The target was a DUF493 domain-containing protein from Spirochaetaceae.

Target sequence: MKQELQFPLIYDLRVIYGGVATEGISKITRLLKDLSIECCNEVIKPGGKPNLSRLAFSITLISKEQMDSLYSNLNSVPGIKWAT

Starting antibody Fv, numbered sequentially along each chain: VH: EVKLHQSGAELVNPGASVKISCKAPGYTFTSKWVEWVKQRPGHGLEWIGEIHTGNGDTNYNEKFKDKATFTADTSSNTAYMQLSSLTSDDSAVYYCAKLGFAYWGQGTTVTVSS VL: DIELTQSPSSMYASLGERVTITCKASQDVRKHFNWFQQKPGKSPKTLIYHASLLMDGVPSRFSGSGSGQDYSLIISSLEFEDMGIYYCLQKGSIPYTFGGGTKLELK

Here is the predicted structure of the unmutated complex.
């Protein structure tokens, strides 16, 4: 039997953003705060290219409903190429 | 309940400026967006705008972009709102909020003398 | 700007009654929607975020529902401490906007 997720959950949200890193940070952290998701760390990871930023966010998810809301809303952020 | 701390009440002359601060307790809220809200008695609430205290990025409500200027001190996680060219219409209680309006400050009353 | 039409503007209710407050947005706000309470002379206290998620420490008699343009706040059994003004807020599109408020008074 697979174990269900236990909340609160510290999650490493990783994003590939098609644009400048500071713009991506602002857009993604606006979504996070609008969902009332606490974000304790925002990291620009090495290995980006012009027009492609690698971003990581340390977030706290307090329920499955909040997690589901995050993923359903990530698709609405312009410029996200990929998110985990 | 944890609350954001705002600077104290202001009594100011017309045409002057005022600067209001908003600070989260040092280790409790790491989210960096701060929202600003105006409430006049009997007139409801209006969003003034927001600032990201880490990188200084801002979004202003068009109604307030010539009235309010946001700044921040990243090292202390403190946001500031300056209101300029004050008139009696600017007399209000001003709130800051964080985490998508999950948490609010205690409010700062600004009174512009007539 | 997205307009929020909050109803009713005021109401009387008895202890133990079920209270429903509604808010209609002029556009779809995709559950980017809060409810908060404000008592006289006090700062706002958020009850509900993301349309239906309860803030920590908020009594379970409070609930929120809705999607798209139509949202509701429900108090299943009114208590004396629930008197005050209730507001809705959309944060789906800037500028973020607020409902006009509902003053809840004891009958």
């Amino acid at each position: 039997m697979k174990q269900e997720l236990q909340f609160p959950l510290i999650y490493d949200l990783r994003v590939i953003y098609g644009g400048v890193a500071t713009e991506g940070i602002s857009k993604i952290t606006r979504l996070l705060k609008d969902l009332s998701i606490e974000c304790c760390n925002e990291v620009i990871k090495p290995g980006g290219k012009p027009n492609l930023s690698r971003l990581a966010f340390s977030i706290t998810l307090i329920s499955k409903e909040q997690m589901d809301s995050l993923y359903s809303n990530l698709n609405s952020v312009p410029g996200i190429k990929w998110a985990t | 309940e944890v609350k954001l701390h705002q600077s104290g009440a202001e009594l100011v002359n017309p045409g002057a400026s005022v600067k209001i601060s908003c600070k989260a307790p040092g280790y409790t809220f790491t989210s960096k967006w701060v929202e600003w809200v105006k409430q006049r008695p009997g007139h409801g609430l209006e969003w003034i705008g927001e600032i990201h205290t880490g990188n200084g990025d801002t979004n202003y409500n068009e109604k307030f972009k010539d009235k309010a200027t946001f700044t921040a001190d990243t090292s202390s996680n403190t946001a500031y709102m300056q209101l300029s060219s004050l008139t009696s219409d600017d007399s209000a209680v001003y709130y800051c909020a964080k985490l998508g309006f999950a948490y609010w400050g205690q409010g700062t009353t600004v009174t512009v003398s007539s | 700007d997205i307009e929020l039409t909050q109803s009713p503007s005021s109401m009387y209710a008895s202890l133990g009654e079920r209270v429903t407050i509604t808010c209609k947005a002029s556009q779809d706000v995709r559950k980017h929607f809060n409810w908060f309470q404000q008592k006289p002379g006090k700062s706002p206290k958020t009850l509900i975020y993301h349309a239906s998620l309860l803030m920590d420490g908020v009594p379970s008699r409070f609930s929120g529902s809705g999607s798209g343009q139509d949202y509701s706040l429900i108090i299943s059994s009114l208590e004396f401490e629930d008197m005050g003004i209730y507001y809705c807020l959309q944060k789906g599109s800037i500028p973020y906007t607020f409902g006009g408020g509902t003053k809840l008074e004891l009958k």

All structures and outcomes here were computed, with each gain or loss judged from a modelled interface and none measured by experiment.

## Candidate 1

VL p.His32Asn + p.Tyr49Phe changed a CDR-L1 histidine hydrogen-bonded to target Asn73 and a framework tyrosine resting on target Ser36. The result was a large predicted loss, so the starting design remained the reference. No reliable pose emerged. The shorter asparagine may have missed its partner, or the tyrosine hydroxyl may have mattered.

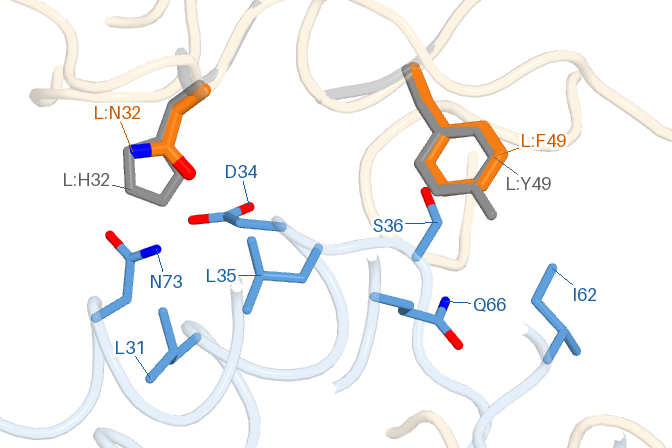
VL p.His32Asn + p.Tyr49Phe on the reference pose near target Ser36 and Asn73, with old side chains gray, new ones orange and target residues blue. Only one of the repeated predictions is pictured each time, with dashes for its possible hydrogen bonds; only those that persist from model to model count as bonds in the text.

## Candidate 2

In VH p.Phe29Ile + VL p.Leu53Val, the CDR-H1 phenylalanine had grazed target Glu38, and the CDR-L2 leucine had lain against target Glu65. A predicted gain made this the new reference. Both smaller side chains kept those contacts, and VH Leu99 now also touched target Ile37. The loops may have settled more snugly, though neither substitution could be credited alone.

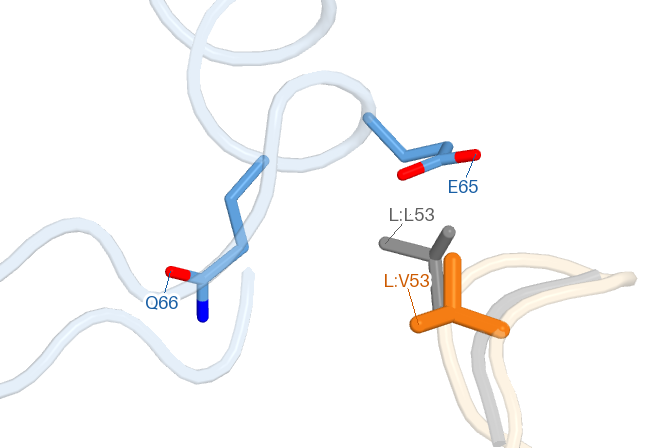
VL p.Leu53Val beside target Glu65 and Gln66.

## Candidate 3

VH p.Glu50Arg + VL p.Lys91Tyr altered two charges. In CDR-H2, Glu50 had formed salt bridges with target Arg30 and Lys33; in CDR-L3, Lys91 had leaned on target Asp34 and hydrogen-bonded to its backbone. The pair brought a large predicted loss. The complex could not be modelled confidently, plausibly because arginine faced two positive charges while tyrosine removed one beside an acid.

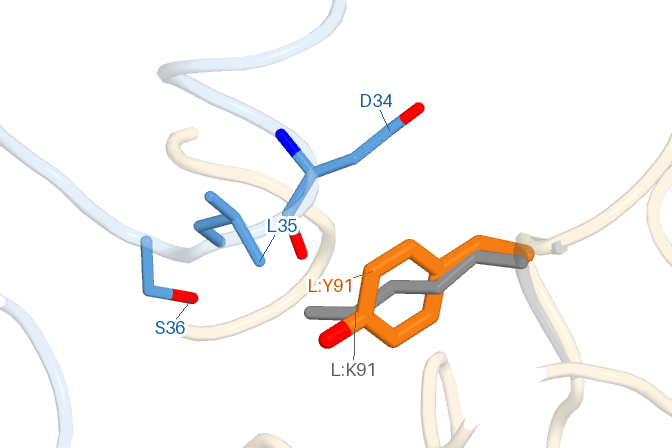
VL p.Lys91Tyr on the reference pose, near target Asp34, Leu35 and Ser36.

## Candidate 4

VH p.Asp57Pro + p.Gly100Leu replaced a CDR-H2 hydrogen bond partner of target Ser26 and a CDR-H3 glycine bonded backbone to backbone with target Lys33. A large predicted loss followed, with the binding position unresolved. Proline has no polar side chain to offer the serine, and leucine may have crowded the close backbone approach.

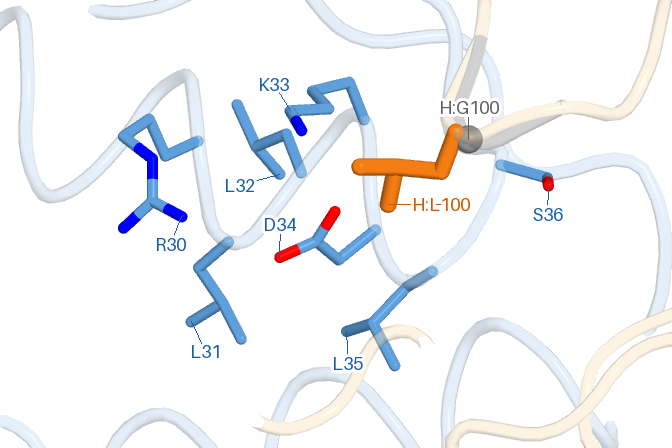
VH p.Gly100Leu on the reference pose, near target Lys33 and Asp34.

## Candidate 5

Before VL p.Arg30Glu + p.Tyr49Phe, Arg30 in CDR-L1 had hydrogen-bonded to target Asn73, and Tyr49 had contacted target Ser36 and Gln66. This was a large predicted loss, without a dependable pose. The phenylalanine was shared with candidate 1, casting suspicion on it, but the charge reversal could equally have been responsible.

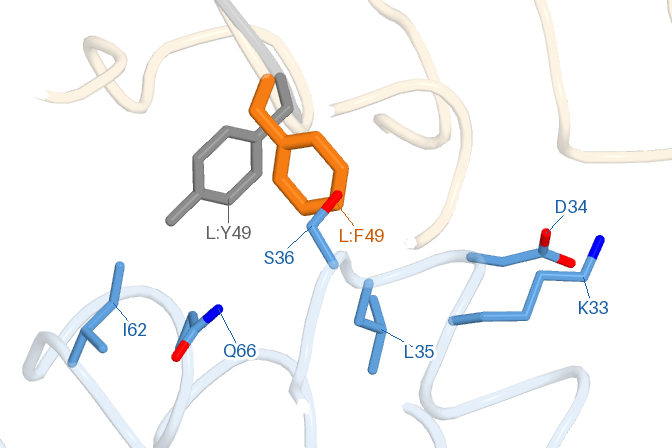
VL p.Tyr49Phe on the reference pose, near target Ser36 and Gln66.

## Candidate 6

VH p.Lys32Arg + p.Glu35Phe + p.Glu50Asp changed a lysine brushing target Glu42 and both glutamates paired with target Lys33, of which Glu50 also reached target Arg30. Together they produced a large predicted loss. Placement on the target became uncertain. Phenylalanine removed one negative charge, and aspartate probably held the other too far back.

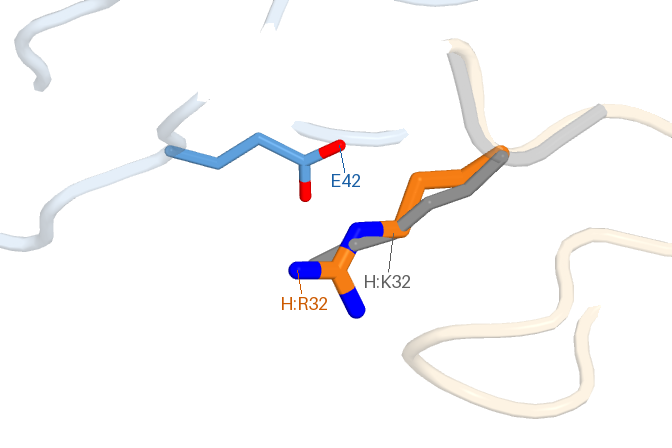
VH p.Lys32Arg on the reference pose, beside target Glu42.

## Candidate 7

VH p.Leu99Pro + VL p.Tyr96Pro involved both CDR3 loops. Leu99 had covered target Ser36, Ile37 and Glu38, with a backbone hydrogen bond to Ser36; Tyr96 had hydrogen-bonded to target Arg30, Lys33 and Asp34. The outcome was a large predicted loss. No convincing complex formed, perhaps because proline lacks both a backbone NH and tyrosine's hydroxyl.

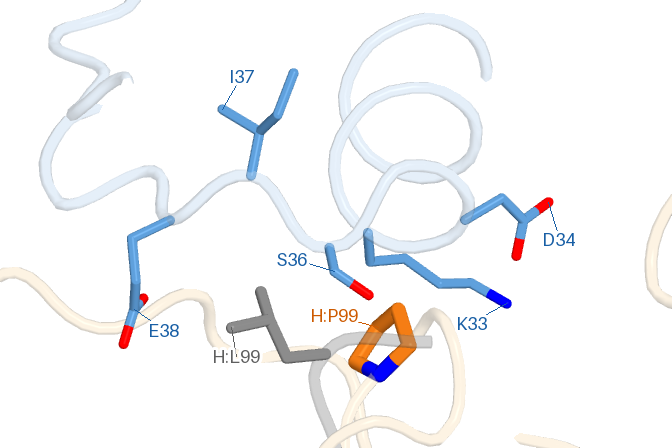
VH p.Leu99Pro on the reference pose, near target Ser36, Ile37 and Glu38.

## Candidate 8

With VH p.Glu35Tyr + p.His52Tyr + p.Asn59Glu, the original contacts were Glu35's salt bridge to target Lys33, His52's hydrogen bond to target Glu42 and Asn59's light touch on target Arg30. A large predicted loss resulted, and the pose was unreliable. As in candidate 6, an aromatic ring replaced Glu35, suggesting that its charge or smaller size mattered.

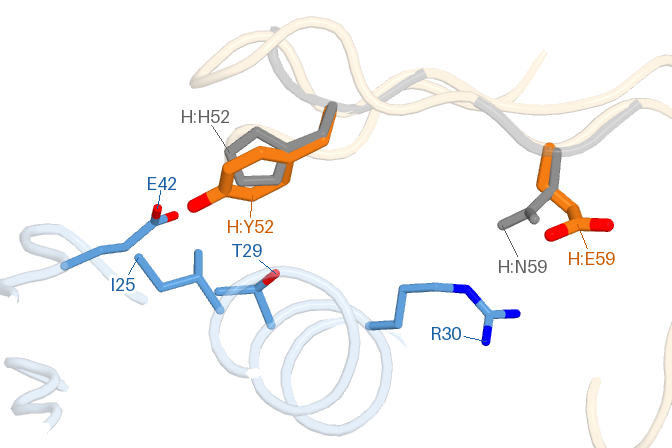
VH p.His52Tyr + p.Asn59Glu on the reference pose, near target Arg30 and Glu42.

## Candidate 9

VH p.Leu99Thr + VL p.Tyr96Met revisited the leucine over target Ser36 to Glu38 and the tyrosine bonded to target Arg30, Lys33 and Asp34. The predicted loss was large. No trustworthy pose was found even without prolines, suggesting that the side chains themselves counted: threonine offers less nonpolar surface, and methionine has no hydroxyl.

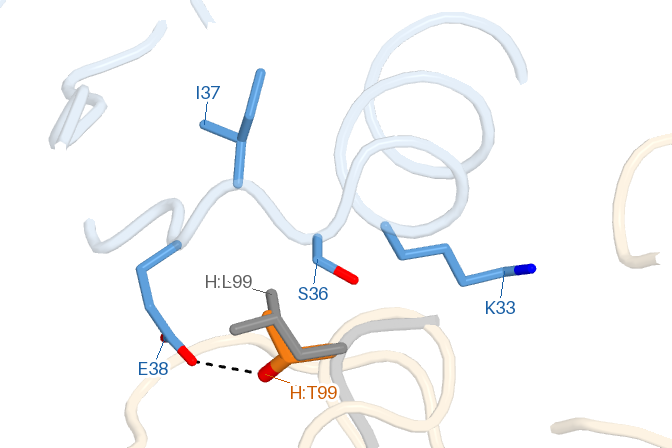
VH p.Leu99Thr with target Lys33, Ser36, Ile37 and Glu38.

## Candidate 10

VH p.Ser31Thr + p.Glu50Asn exchanged a CDR-H1 serine, whose backbone bonded to target Glu38, and the glutamate bridging target Arg30 and Lys33. The candidate showed a large predicted loss and no settled pose. Threonine could in principle keep a backbone bond, so neutralizing Glu50 seemed the likelier cause.

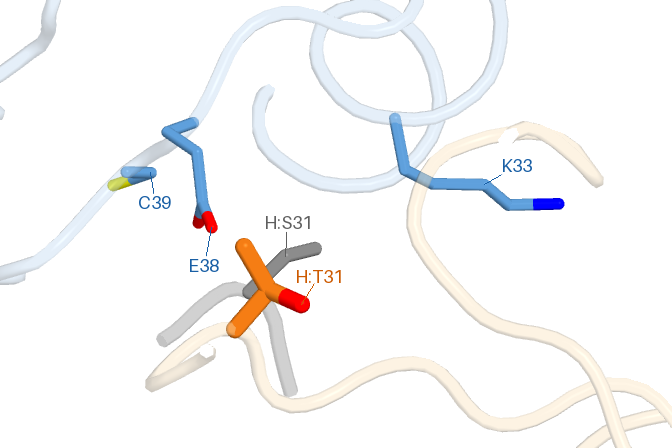
VH p.Ser31Thr on the reference pose, near target Glu38 and Cys39.

## Candidate 11

In VH p.Ser31Arg + VL p.Tyr96His, the serine had made its backbone bond to target Glu38, and the tyrosine had engaged target Arg30, Lys33 and Asp34. Here the prediction was a large loss, with the arrangement left in doubt. Histidine can form hydrogen bonds but may have lacked the reach, while arginine added considerable bulk.

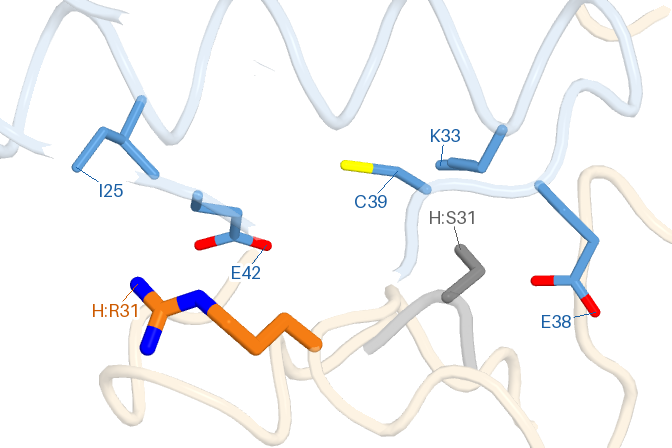
VH p.Ser31Arg on the reference pose, near target Glu38 and Glu42.

## Candidate 12

VH p.Ile29Val + p.Asp57His + p.Ala102Met changed an isoleucine grazing target Glu38, the aspartate bonded to target Ser26 and a CDR-H3 alanine just reaching target Ser36. The combination gave a predicted gain and became the reference.

Val29 still grazed Glu38. His57 kept the hydrogen bond while packing against target Thr22 and Ser26, Met102 settled on Ser36, and VH Leu99 added contact with target Lys33. VL His50 and Val53 stopped packing on target Ser69 and Glu65, respectively. The added VH packing probably outweighed this, although no substitution was isolated.

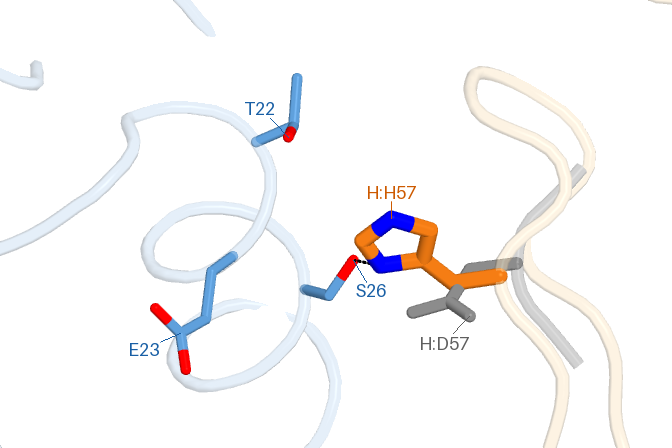
VH p.Asp57His with target Thr22, Glu23 and Ser26.

## Candidate 13

VH p.Asn55Arg + VL p.Tyr49Lys replaced a CDR-H2 asparagine bonded to target Ser26 and the tyrosine against target Ser36. The change amounted to a large predicted loss. The model offered no firm pose; long, charged side chains may have fitted poorly against these small serines.

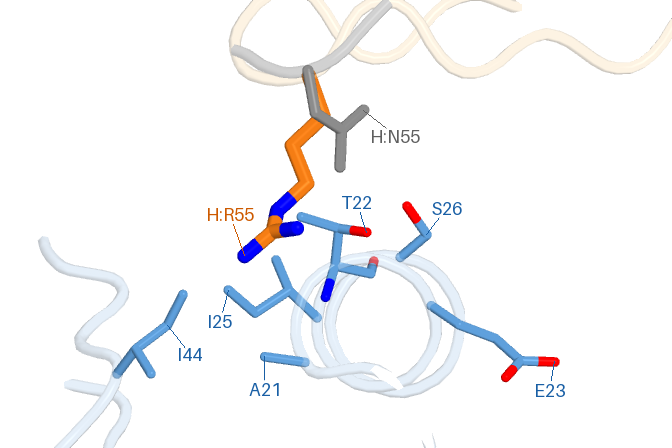
VH p.Asn55Arg on the reference pose, near target Thr22 and Ser26.

## Candidate 14

VH p.Leu99Asp + VL p.His32Gly + p.Tyr96Pro affected three well-connected residues. Leu99 had spanned target Lys33 and Ser36 to Glu38, His32 had contacted target Leu35 and Asn73, and Tyr96 had bonded to target Arg30, Lys33 and Asp34. A large predicted loss came with no credible pose. Aspartate beside Glu38 was probably unfavorable, and glycine and proline removed both hydrogen-bonding rings.

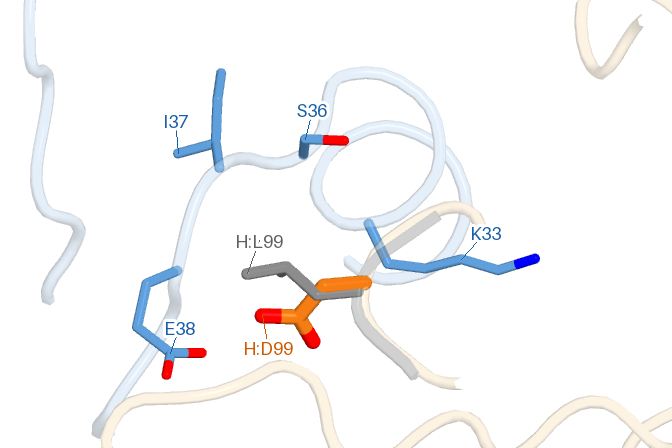
VH p.Leu99Asp on the reference pose, near target Lys33 and Glu38.

## Candidate 15

VH p.Leu99Val + VL p.Arg30Phe altered the same leucine, over target Lys33 and Ser36 to Glu38, and the arginine bonded to target Asn73. It registered a large predicted loss.

Val99 retained only packing on Ser36, without the backbone bond, and VL Phe30 made no consistent contact. VH Thr30 lost its bond to the backbone of target Cys39. VH Glu35 no longer sat close to the like-charged target Asp34, but any relief was insufficient. Valine appeared too short to cover leucine's patch, and phenylalanine could not replace arginine's hydrogen bond.

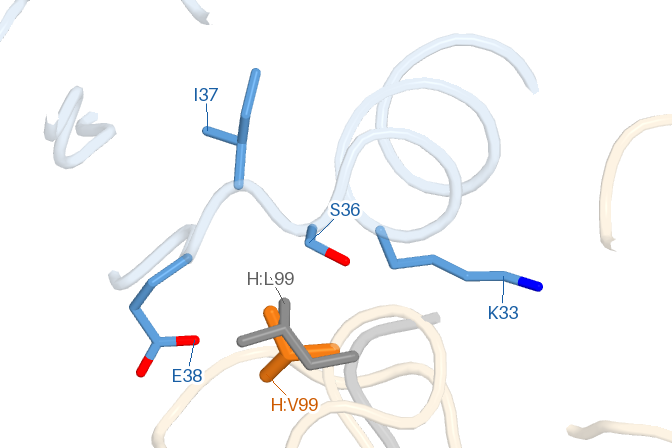
VH p.Leu99Val with target Lys33, Ser36, Ile37 and Glu38.

## Candidate 16

VH p.Glu50Pro + VL p.His50Ser removed the glutamate paired with target Arg30 and Lys33 and a CDR-L2 histidine skimming target Leu35 and Ser69. The predicted loss was again large, and the pose indeterminate. Since the histidine contributed little contact, the missing salt bridges were the more plausible explanation.

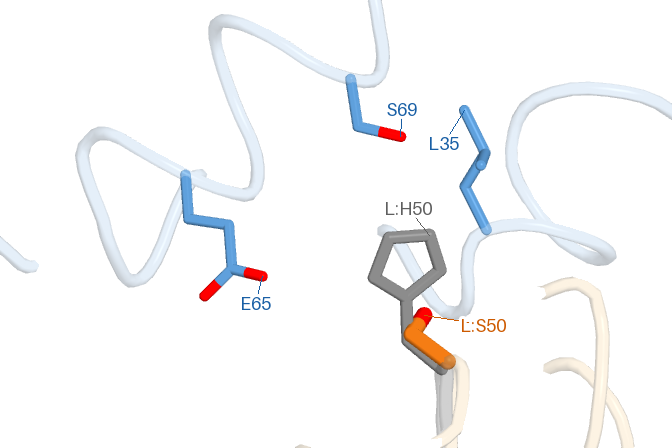
VL p.His50Ser on the reference pose, near target Leu35, Glu65 and Ser69.

## The best design and its interface

Candidate 12 was the best overall, carrying VH p.Phe29Val + p.Asp57His + p.Ala102Met + VL p.Leu53Val. It represented a large predicted gain over the start, with a moderately confident interface.

Final sequence: VH: EVKLHQSGAELVNPGASVKISCKAPGYTVTSKWVEWVKQRPGHGLEWIGEIHTGNGHTNYNEKFKDKATFTADTSSNTAYMQLSSLTSDDSAVYYCAKLGFMYWGQGTTVTVSS VL: DIELTQSPSSMYASLGERVTITCKASQDVRKHFNWFQQKPGKSPKTLIYHASVLMDGVPSRFSGSGSGQDYSLIISSLEFEDMGIYYCLQKGSIPYTFGGGTKLELK

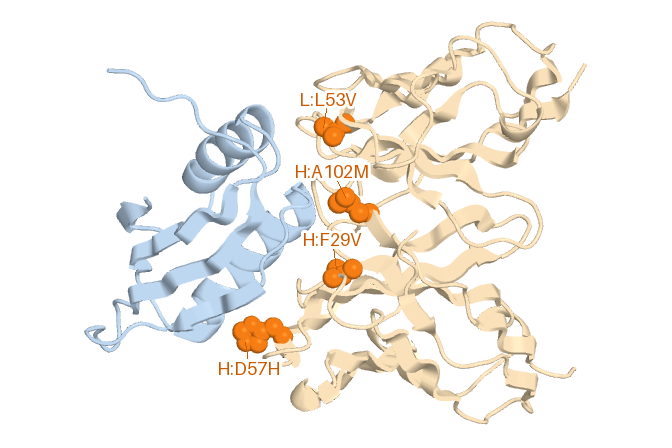
The final complex, with the target pale blue, the binder pale orange and side chains differing from the start as orange spheres.

The predictions favored a close chemical match to the target helix bearing Arg30, Lys33 and Asp34: glutamates at VH 35 and 50, tyrosine at VL 96 and lysine at VL 91. VH Trp33, never varied, lay along that helix, and VH Gly100 met its backbone. The adjoining target loop, Ser36 to Cys39, was held by VH Leu99, Thr30 and Ser31 and by VL Tyr49. Hydrogen-bonding side chains suited the edges, with VH Asn55 and His57 at target Ser26, VH His52 at target Glu42, and VL Arg30 and His32 at target Asn73.

Predicted gains came with smaller nonpolar residues at VH 29 and VL 53 and with added packing at VH 57 and 102. Because substitutions always came in groups, individual preferences remained inferences. With that limit, the predictions favored keeping the central residues intact and avoiding neutralized or shortened glutamates, smaller or polar replacements for VH Leu99, prolines at contact positions and removal of either VL tyrosine at 49 or 96.